# A Nanobody Against an Actinomycete Ubiquitin-like Domain

The target was a ubiquitin-like domain-containing protein from Actinomycetes, and the stretch used may be just one domain of it. Domains of this family are small and compact, with a helix lying across a beta sheet. The binder was a nanobody of 124 residues. Every structure and every outcome here was computed, not measured, so any of them may be mistaken.

Target sequence: MRVYLFGCASDDFLARVVVTPSERTVAQLAQQLVAWGLAPERGGSLSVRNEAGDLLDLDSTVSAAGLSNGDVFTVERG

Starting nanobody sequence: QVQLQQSGGGLVQAGGSLRLSCAASGRTSSIYDAGWFRQAPGKEREFVGGIDLKDGSTTYADSVRGRFTISRDDAKATVYLQMNSLKPEDTAVYYCATAEYDGDDSSGVSPLIWGQGTQVTVSS

Co-folded model of the target and the binder:
């Protein structure tokens, strides 16, 4: 099952709408966003938040993290 | 390279219907997914609905479920958005978008390629 998400990096103005299998992990989603249009990782770990600001478990799947069609996620450093 | 051409928007009375079209050209054989999005004045772009082009399954935002239907014509490489029971809050620029395989995507996460947008205005 695929979901459509609005993703961005918190320290960049790049934003992407992506389609992803719901069984991909939050980590995989974040890494792909970095690879497409964000600067290379320069230190610190990646973290991902939902629109409410909750920190998502990187090892959870997109579906287990509660990300549904039209939801927003933000990739952050450190 | 894939290009998307949208058509079918316009002005309609509340309760009315419109059908939007999104025609793909170029290397269309790798397109596997299509979506519809909209952006009302002063608001962020929001998801409307999507279709899996392999099996025809559809999904919709709650705000349009039961009123909007996505369909396709594979021979014309075209996706449609049928909008019924239109409300003034449906007024927006509507965008179609597609995802394609590029032959080396092991992640399954794809960015969308966007159409130019079509204005839909629903008057009361």
């Amino acid at each position: 099952m695929r979901v459509y998400l609005f993703g961005c990096a918190s320290d960049d103005f790049l934003a992407r709408v992506v389609v992803t299998p719901s069984e991909r992990t939050v980590a995989q989603l974040a890494q792909q966003l970095v690879a497409w249009g964000l600067a290379p990782e320069r230190g610190g770990s990646l973290s991902v938040r939902n629109e409410a600001g909750d920190l998502l478990d990187l090892d959870s799947t997109v579906s287990a993290a509660g990300l549904s069609n039209g939801d927003v996620f933000t990739v952050e450093r450190g | 390279q894939v290009q998307l051409q949208q058509s079918g928007g316009g002005l309609v009375q509340a309760g009315g219907s419109l059908r939007l079209s999104c025609a793909a050209s170029g290397r269309t054989s790798s397109i596997y997914d299509a979506g519809w999005f909209r952006q009302a004045p002063g608001k962020e772009r929001e998801f409307v609905g999507g279709i899996d082009l392999k099996d025809g399954s559809t999904t919709y935002a709650d705000s349009v479920r039961g009123r909007f239907t996505i369909s396709r014509d594979d021979a014309k490489a075209t996706v449609y958005l049928q909008m019924n029971s239109l409300k003034p809050e449906d007024t927006a620029v509507y965008y179609c978008a597609t995802a394609e395989y590029d032959g080396d995507d092991s992640s399954g996460v794809s960015p969308l390629i966007w159409g130019q947008g079509t204005q839909v205005t629903v008057s009361s």

## The site and the starting design

Both chains are numbered sequentially from their first residue. Picture the target's site in three parts. One strand offered R2, Y4 and F6. A second ran from R16 to P21. Beside them lay a helix with Q28, L29, Q32 and W36, and nearby loops added R24, L38 and N69.

The nanobody's CDR1 met the first strand: Y32 and A34 made backbone hydrogen bonds to R2 and Y4, while D33 formed a salt bridge with R2 and a hydrogen bond to Y4. In CDR2, D52 also paired with R2, and T59 bonded to N69. CDR3 covered the second strand and the helix. There, S110 and L112 made backbone-to-backbone hydrogen bonds with V19 and V17, and V109 sat in a greasy patch reaching W36. Framework residues F37, R45, F47 and W114 filled in around the edges.

That was the first working design. Each trial was compared with whichever design held that title at the time.

## Trial 1: D33M

The D33M variant was predicted to associate less readily than the working design, which stayed unchanged. D33, in CDR1, had paired with R2 and bonded to Y4. Methionine is uncharged, so it could not keep the salt bridge, a likely reason for the loss. The model gave no dependable placement for the new side chain.

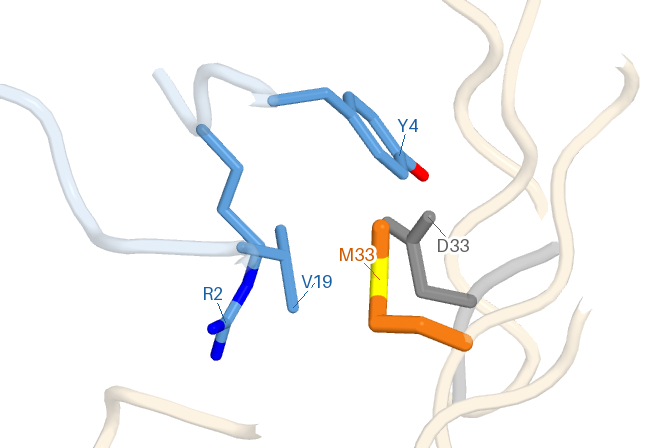
Close-up of D33M, with the old side chain gray, the new one orange, and target residues R2, Y4 and V19 blue. Each close-up shows one of several predicted models, with close polar atoms joined by dashes; the text follows the consensus of the predictions, so the two can differ.

## Trial 2: D33L + S107D + G108P

On the target, this trio was a large probable impairment, and it was dropped. D33L again removed the charge facing R2. In CDR3, S107 had bonded to R24 and Q32, while G108 had only grazed the second strand and R24. Losing the R2 salt bridge may have contributed, but the three substitutions cannot be separated, and their new contacts were not reliably resolved.

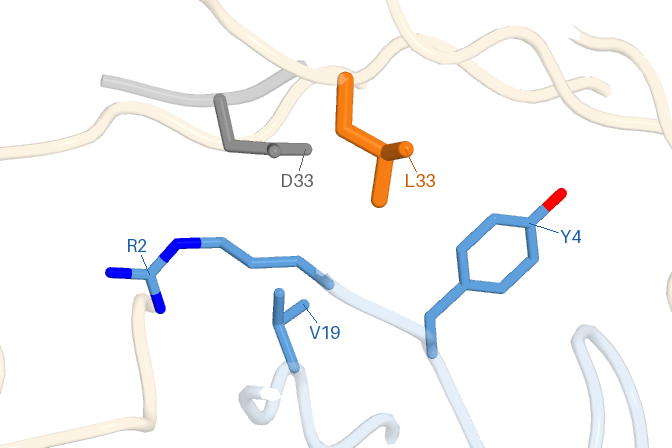
Close-up of D33L, with target residues R2, Y4 and V19 drawn.

## Trial 3: T59L + S107L

In the presence of T59L + S107L, binding to the target appeared diminished, by prediction, so the working design stood. T59 in CDR2 had a hydrogen bond to N69, and S107 in CDR3 had bonds to R24 and Q32. Leucine's side chain cannot form hydrogen bonds, which may explain part of the drop. The pose was too uncertain to show what replaced them.

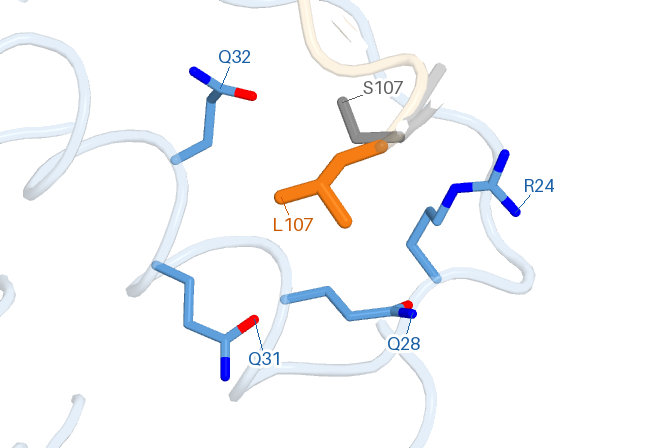
Close-up of S107L, with target residues R24, Q28, Q31 and Q32 drawn.

## Trial 4: D33L + G108P + S110Y

This variant was predicted to associate far less readily than the working design, and was not kept. D33L gave up the charge near R2 once more. S110, in the middle of CDR3, had held V19 through its backbone; tyrosine put a much bulkier side chain there. Either change might have hurt, as might G108P, and no trustworthy new pose settled the matter.

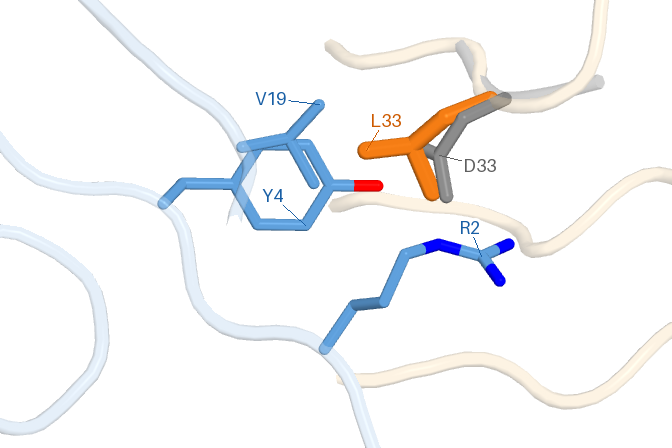
Close-up of D33L, the variant laid onto the earlier design's pose, with target residues R2, Y4 and V19 drawn.

## Trial 5: L112I

On the target, L112I was a probable impairment, and leucine was retained. L112, late in CDR3, packed against V17 and V19 and shared a backbone-to-backbone hydrogen bond with V17. Isoleucine is equally greasy but branches closer to the backbone, so shape, rather than polarity, may have been the trouble. The model could not place it confidently.

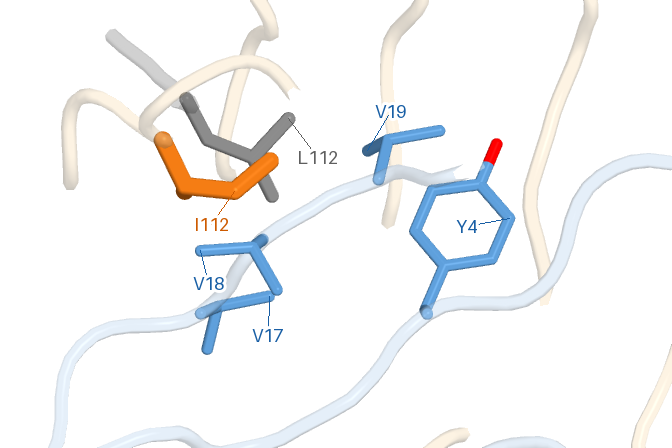
Close-up of L112I, with target residues Y4, V17, V18 and V19 drawn.

## Trial 6: G50F + S107Y + L112P

In the presence of these three, binding to the target appeared greatly diminished, by prediction, and the working design stayed. G50, in CDR2, had lightly touched Y4. S107 had its polar bonds to R24 and Q32, and L112 its backbone bond to V17. Proline's rigid ring may have disturbed that last link, though the blame cannot be divided and the new arrangement was unclear.

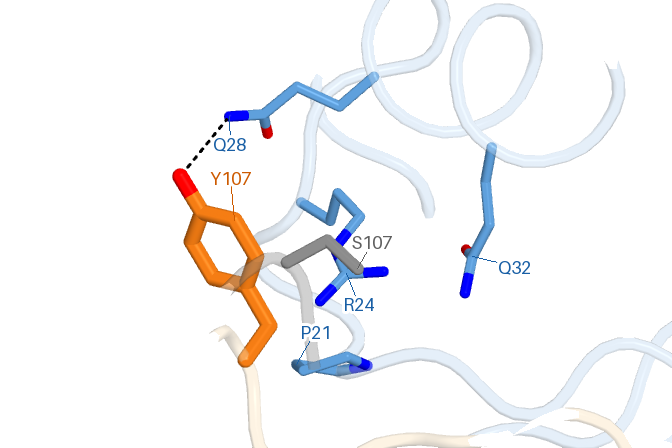
Close-up of S107Y, with target residues P21, R24, Q28 and Q32 drawn.

## Trial 7: Y32D + D33K

The Y32D + D33K variant was predicted to associate far less readily than the working design, so neither substitution was carried forward. Both sit in CDR1 beside R2. Y32 had packed against R2, and D33 had paired with it. Lysine at 33 placed positive charge where negative had been, so repulsion is a reasonable inference, even with a new acid next door at 32. No firm pose was available to check it.

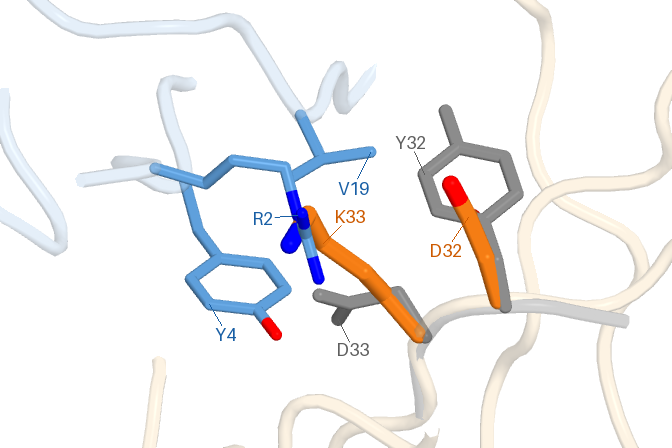
Close-up of D33K and Y32D, the variant laid onto the earlier design's pose, with target residues R2, Y4 and V19 drawn.

## Trial 8: G50Y + V109I

On the target, this pair was a probable impairment, and it was set aside. V109, in CDR3, had packed against V18, T20, L29, Q32 and W36; isoleucine is a slightly larger greasy side chain. G50Y put a big ring near Y4, where there had been almost no side chain. Crowding by that ring is possible, but the pair was not separated, and neither new residue was placed with confidence.

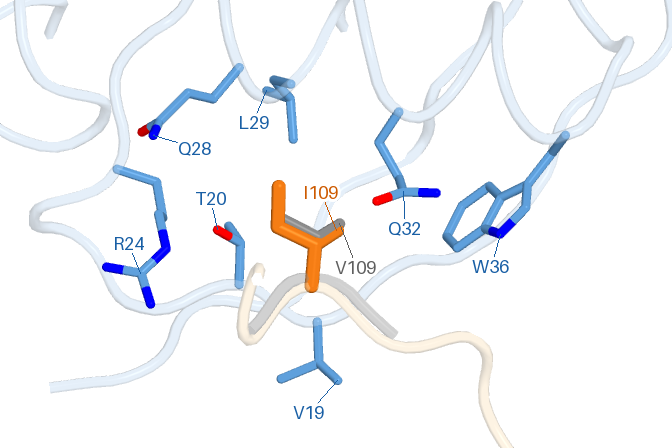
Close-up of V109I, with target residues V19, T20, R24, Q28, L29, Q32 and W36 drawn.

## Trial 9: K54E + P111L

In the presence of K54E + P111L, binding to the target appeared greatly enhanced, by prediction, and both became part of the working design. K54, in CDR2, had made no lasting contact; E54 formed a salt bridge with R2. P111, in CDR3, had packed on W36 alone, whereas L111 packed on R16, W36 and L38. L112 also gained packing on V18. Added charge pairing and greasy contact both fit the gain, though their shares are unknown.

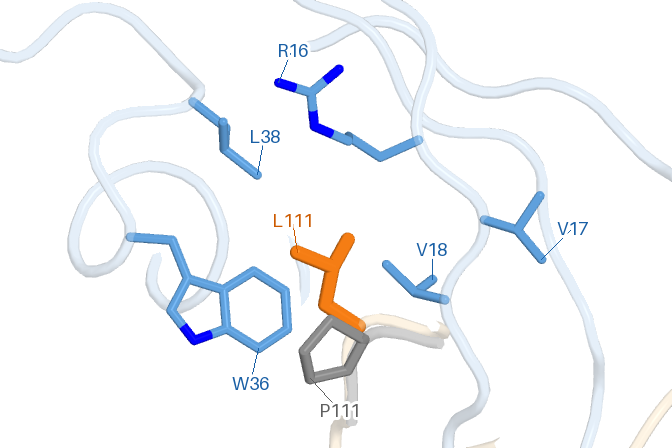
Close-up of P111L, with target residues R16, V17, V18, W36 and L38 drawn.

## Trial 10: D33T + T59I + Y101F

This trio was predicted to associate far less readily than the working design, which kept its original residues. T33 still bonded to Y4 and packed on Y4 and V19, but the salt bridge with R2 was gone. T59I and Y101F, in CDR2 and CDR3, had only glancing contacts before and after. The missing charge at 33 is therefore a plausible cause, if not an isolated one.

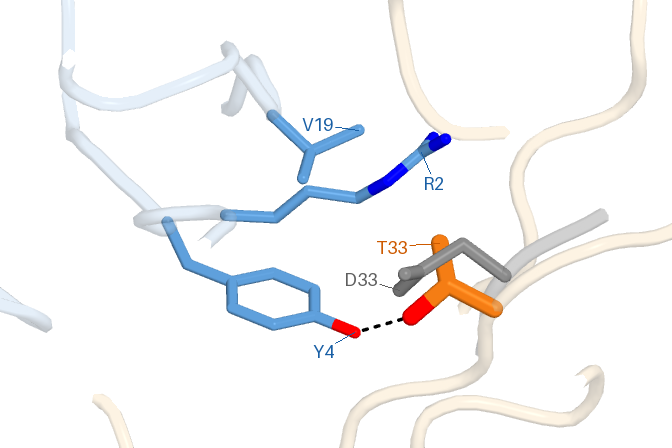
Close-up of D33T, with target residues R2, Y4 and V19 drawn.

## Trial 11: A99D + S107G + L111N

On the target, this combination was a large probable impairment, and none of it was kept. All three positions lie in CDR3. L111 had packed on R16, W36 and L38, and asparagine is too polar to suit that greasy setting well. A99 had merely brushed V19, and S107 had a backbone bond to R24. The new contacts could not be trusted, so the inference about L111N stays tentative.

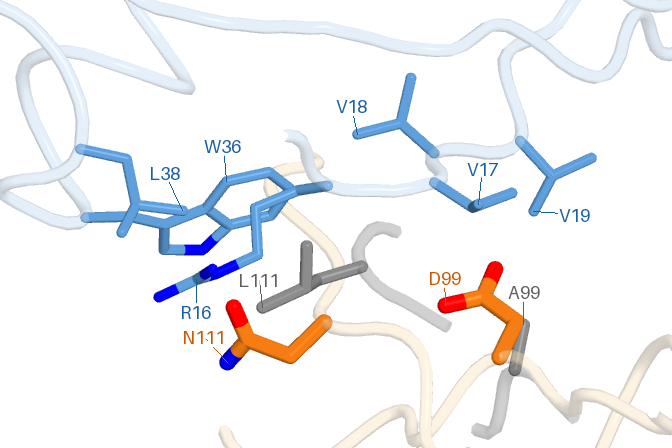
Close-up of L111N and A99D, the variant laid onto the earlier design's pose, with target residues R16, V17, V18, V19, W36 and L38 drawn.

## Trial 12: I51V + D52W + L112M

In the presence of this trio, binding to the target appeared about unaffected, by prediction, and the working design stayed as it was. D52, in CDR2, lost its salt bridge with R2, but W52 packed on R2 instead; E54's salt bridge vanished too. M112 kept the backbone bond to V17 and most of its packing. I51V changed little at Y4. New packing may have offset lost charge pairing.

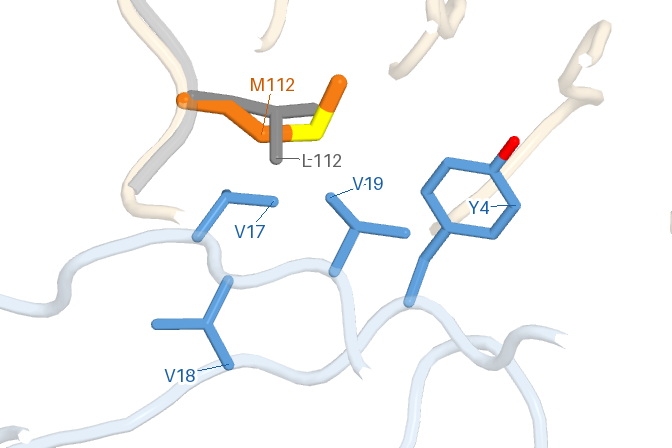
Close-up of L112M, with target residues Y4, V17, V18 and V19 drawn.

## Trial 13: D33E + Y101K + L112R

This variant was predicted to associate far less readily than the working design, and was rejected. E33 kept the salt bridge with R2 and the bond to Y4, though not the packing on Y4. K101 had no steady contact. R112 lost L112's greasy packing and V17 bond, and sat near R16, like charge beside like. That repulsion may have mattered, but the whole pose shifted, so no single substitution can be blamed.

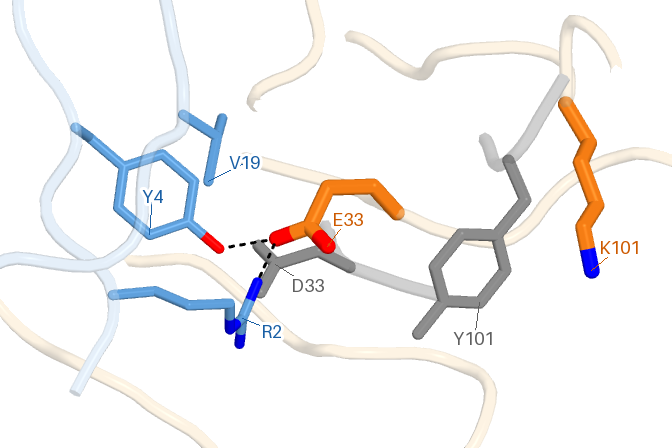
Close-up of D33E and Y101K, with target residues R2, Y4 and V19 drawn.

## Trial 14: V109I

On the target, V109I was a probable improvement, and I109 joined the working design. V109 had packed on T20, Q32 and W36. I109 gave up W36 but reached R24, Q28 and L29 while keeping T20 and Q32. The extra greasy bulk probably covered more of the helix. The same substitution had fared poorly beside G50Y in an earlier background, so its value may depend on its neighbors.

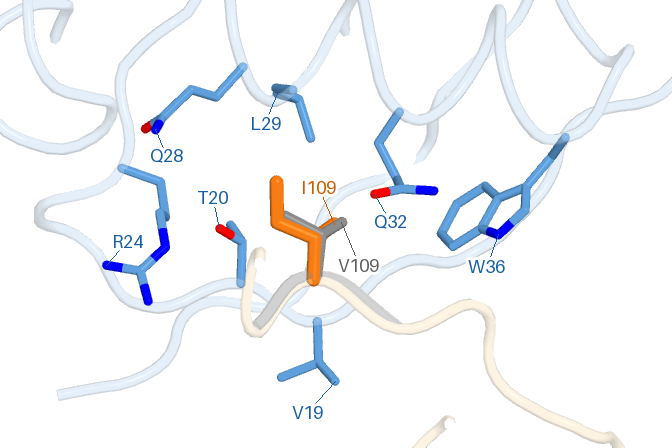
Close-up of V109I, with target residues V19, T20, R24, Q28, L29, Q32 and W36 drawn.

## Trial 15: T59D

In the presence of T59D, binding to the target appeared diminished, by prediction, and T59 remained. This is a puzzle worth pausing on: D59 gained a hydrogen bond to N69, and G35 gained a backbone one to Y4. Against that, L112 lost its backbone bond to V17 and its packing on V18. Those distant losses may have outweighed the gains, but the contacts do not say why they occurred.

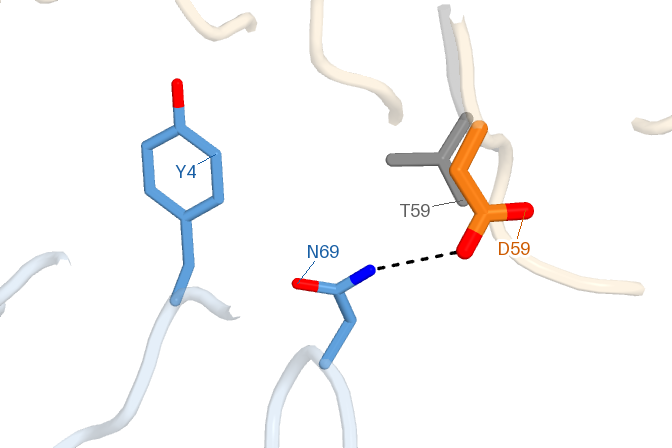
Close-up of T59D, with target residues Y4 and N69 drawn.

## Trial 16: G35A + S110V

The G35A + S110V variant was predicted to associate less readily than the working design, and was not adopted. A35, in CDR1, packed on Y4, and V110 kept the backbone bond to V19. Yet D33 lost its bond and packing at Y4, and Y32 its packing on R2. The added methyl at 35 may have disturbed its CDR1 neighbors, though S110V was not tested apart.

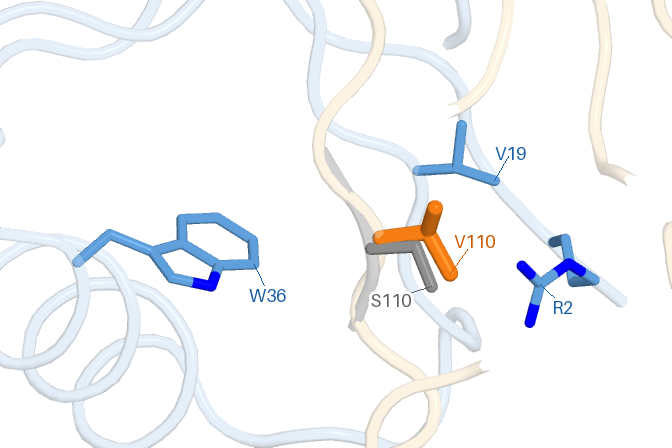
Close-up of S110V, with target residues R2, V19 and W36 drawn.

## Trial 17: G50R + S107N + S110H

On the target, this trio was a probable improvement, and all three entered the working design. R50, in CDR2, packed on R2 and Y4 despite sitting close to R2's like charge. N107 kept the backbone bond to R24 but lost the one to Q32, and H110 kept its backbone bond to V19. G35 also gained a backbone bond to Y4. R50's new packing may have helped, but the credit remains shared.

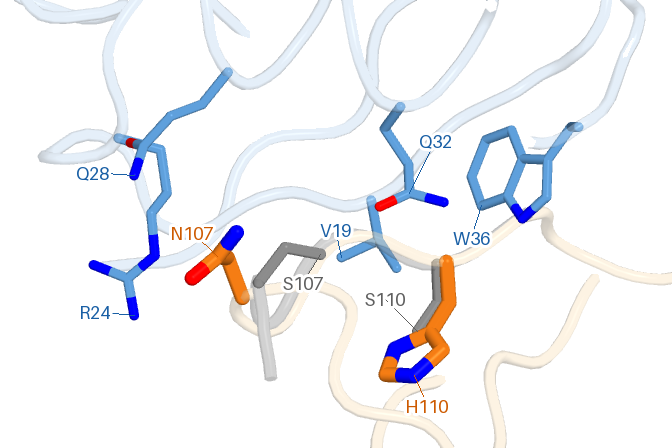
Close-up of S110H and S107N, with target residues V19, R24, Q28, Q32 and W36 drawn.

## Trial 18: L111G

In the presence of L111G, binding to the target appeared diminished, by prediction, so L111 stayed. Its packing on R16, W36 and L38 shrank to a faint touch on V17 and W36. L112 also lost its backbone bond to V17. Glycine has no side chain to fill the greasy patch, which probably accounts for much of the drop.

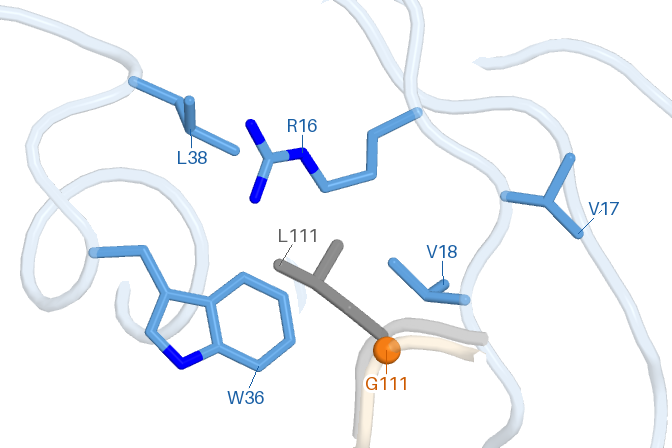
Close-up of L111G, with target residues R16, V17, V18, W36 and L38 drawn.

## The final design

The best design overall was the one set in trial 17, predicted to bind far better than the start. It carried G50R, K54E, S107N, V109I, S110H and P111L.

Final nanobody sequence: QVQLQQSGGGLVQAGGSLRLSCAASGRTSSIYDAGWFRQAPGKEREFVGRIDLEDGSTTYADSVRGRFTISRDDAKATVYLQMNSLKPEDTAVYYCATAEYDGDDSNGIHLLIWGQGTQVTVSS

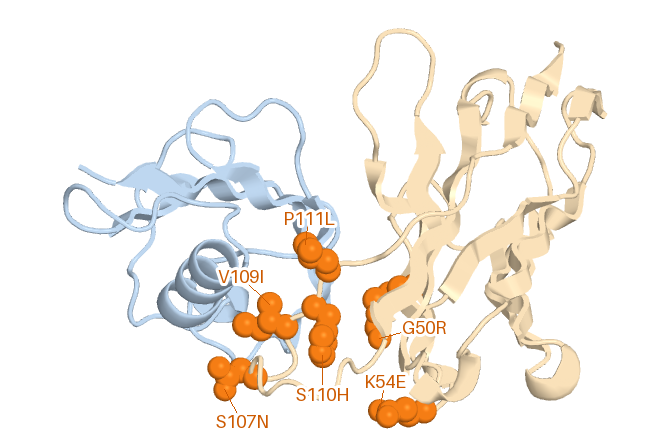
The whole final complex, target pale blue and binder pale orange, with the side chains that differ from the start as orange spheres.

## What this target wants from a binder

The predictions favor negative charge facing R2. D33 is the firmest case: methionine alone did worse there, and every other replacement tried belonged to a losing combination. Glutamate kept the salt bridge, but its trial also carried L112R, so it was never fairly judged. E54 came in with a large gain shared with P111L. D52 looked less strict, since tryptophan there, in company, roughly broke even.

Along the second strand and the helix, they favor greasy side chains of the right shape. Position 111 wants leucine over glycine, and probably over asparagine. Position 112 wants leucine over isoleucine; methionine was tolerated in company, while proline and arginine appeared only in heavy losses. Isoleucine at 109 helped in the improved background.

Position 59 is best left as threonine, since even a new hydrogen bond from aspartate did not pay. At 50, 107 and 110, arginine, asparagine and histidine worked as a set, while aromatic residues at 50 appeared only in losing combinations. What to avoid, then, is removing or reversing the charge at 33, putting polar or missing side chains at 111, and disturbing the backbone bonds to V17 and V19.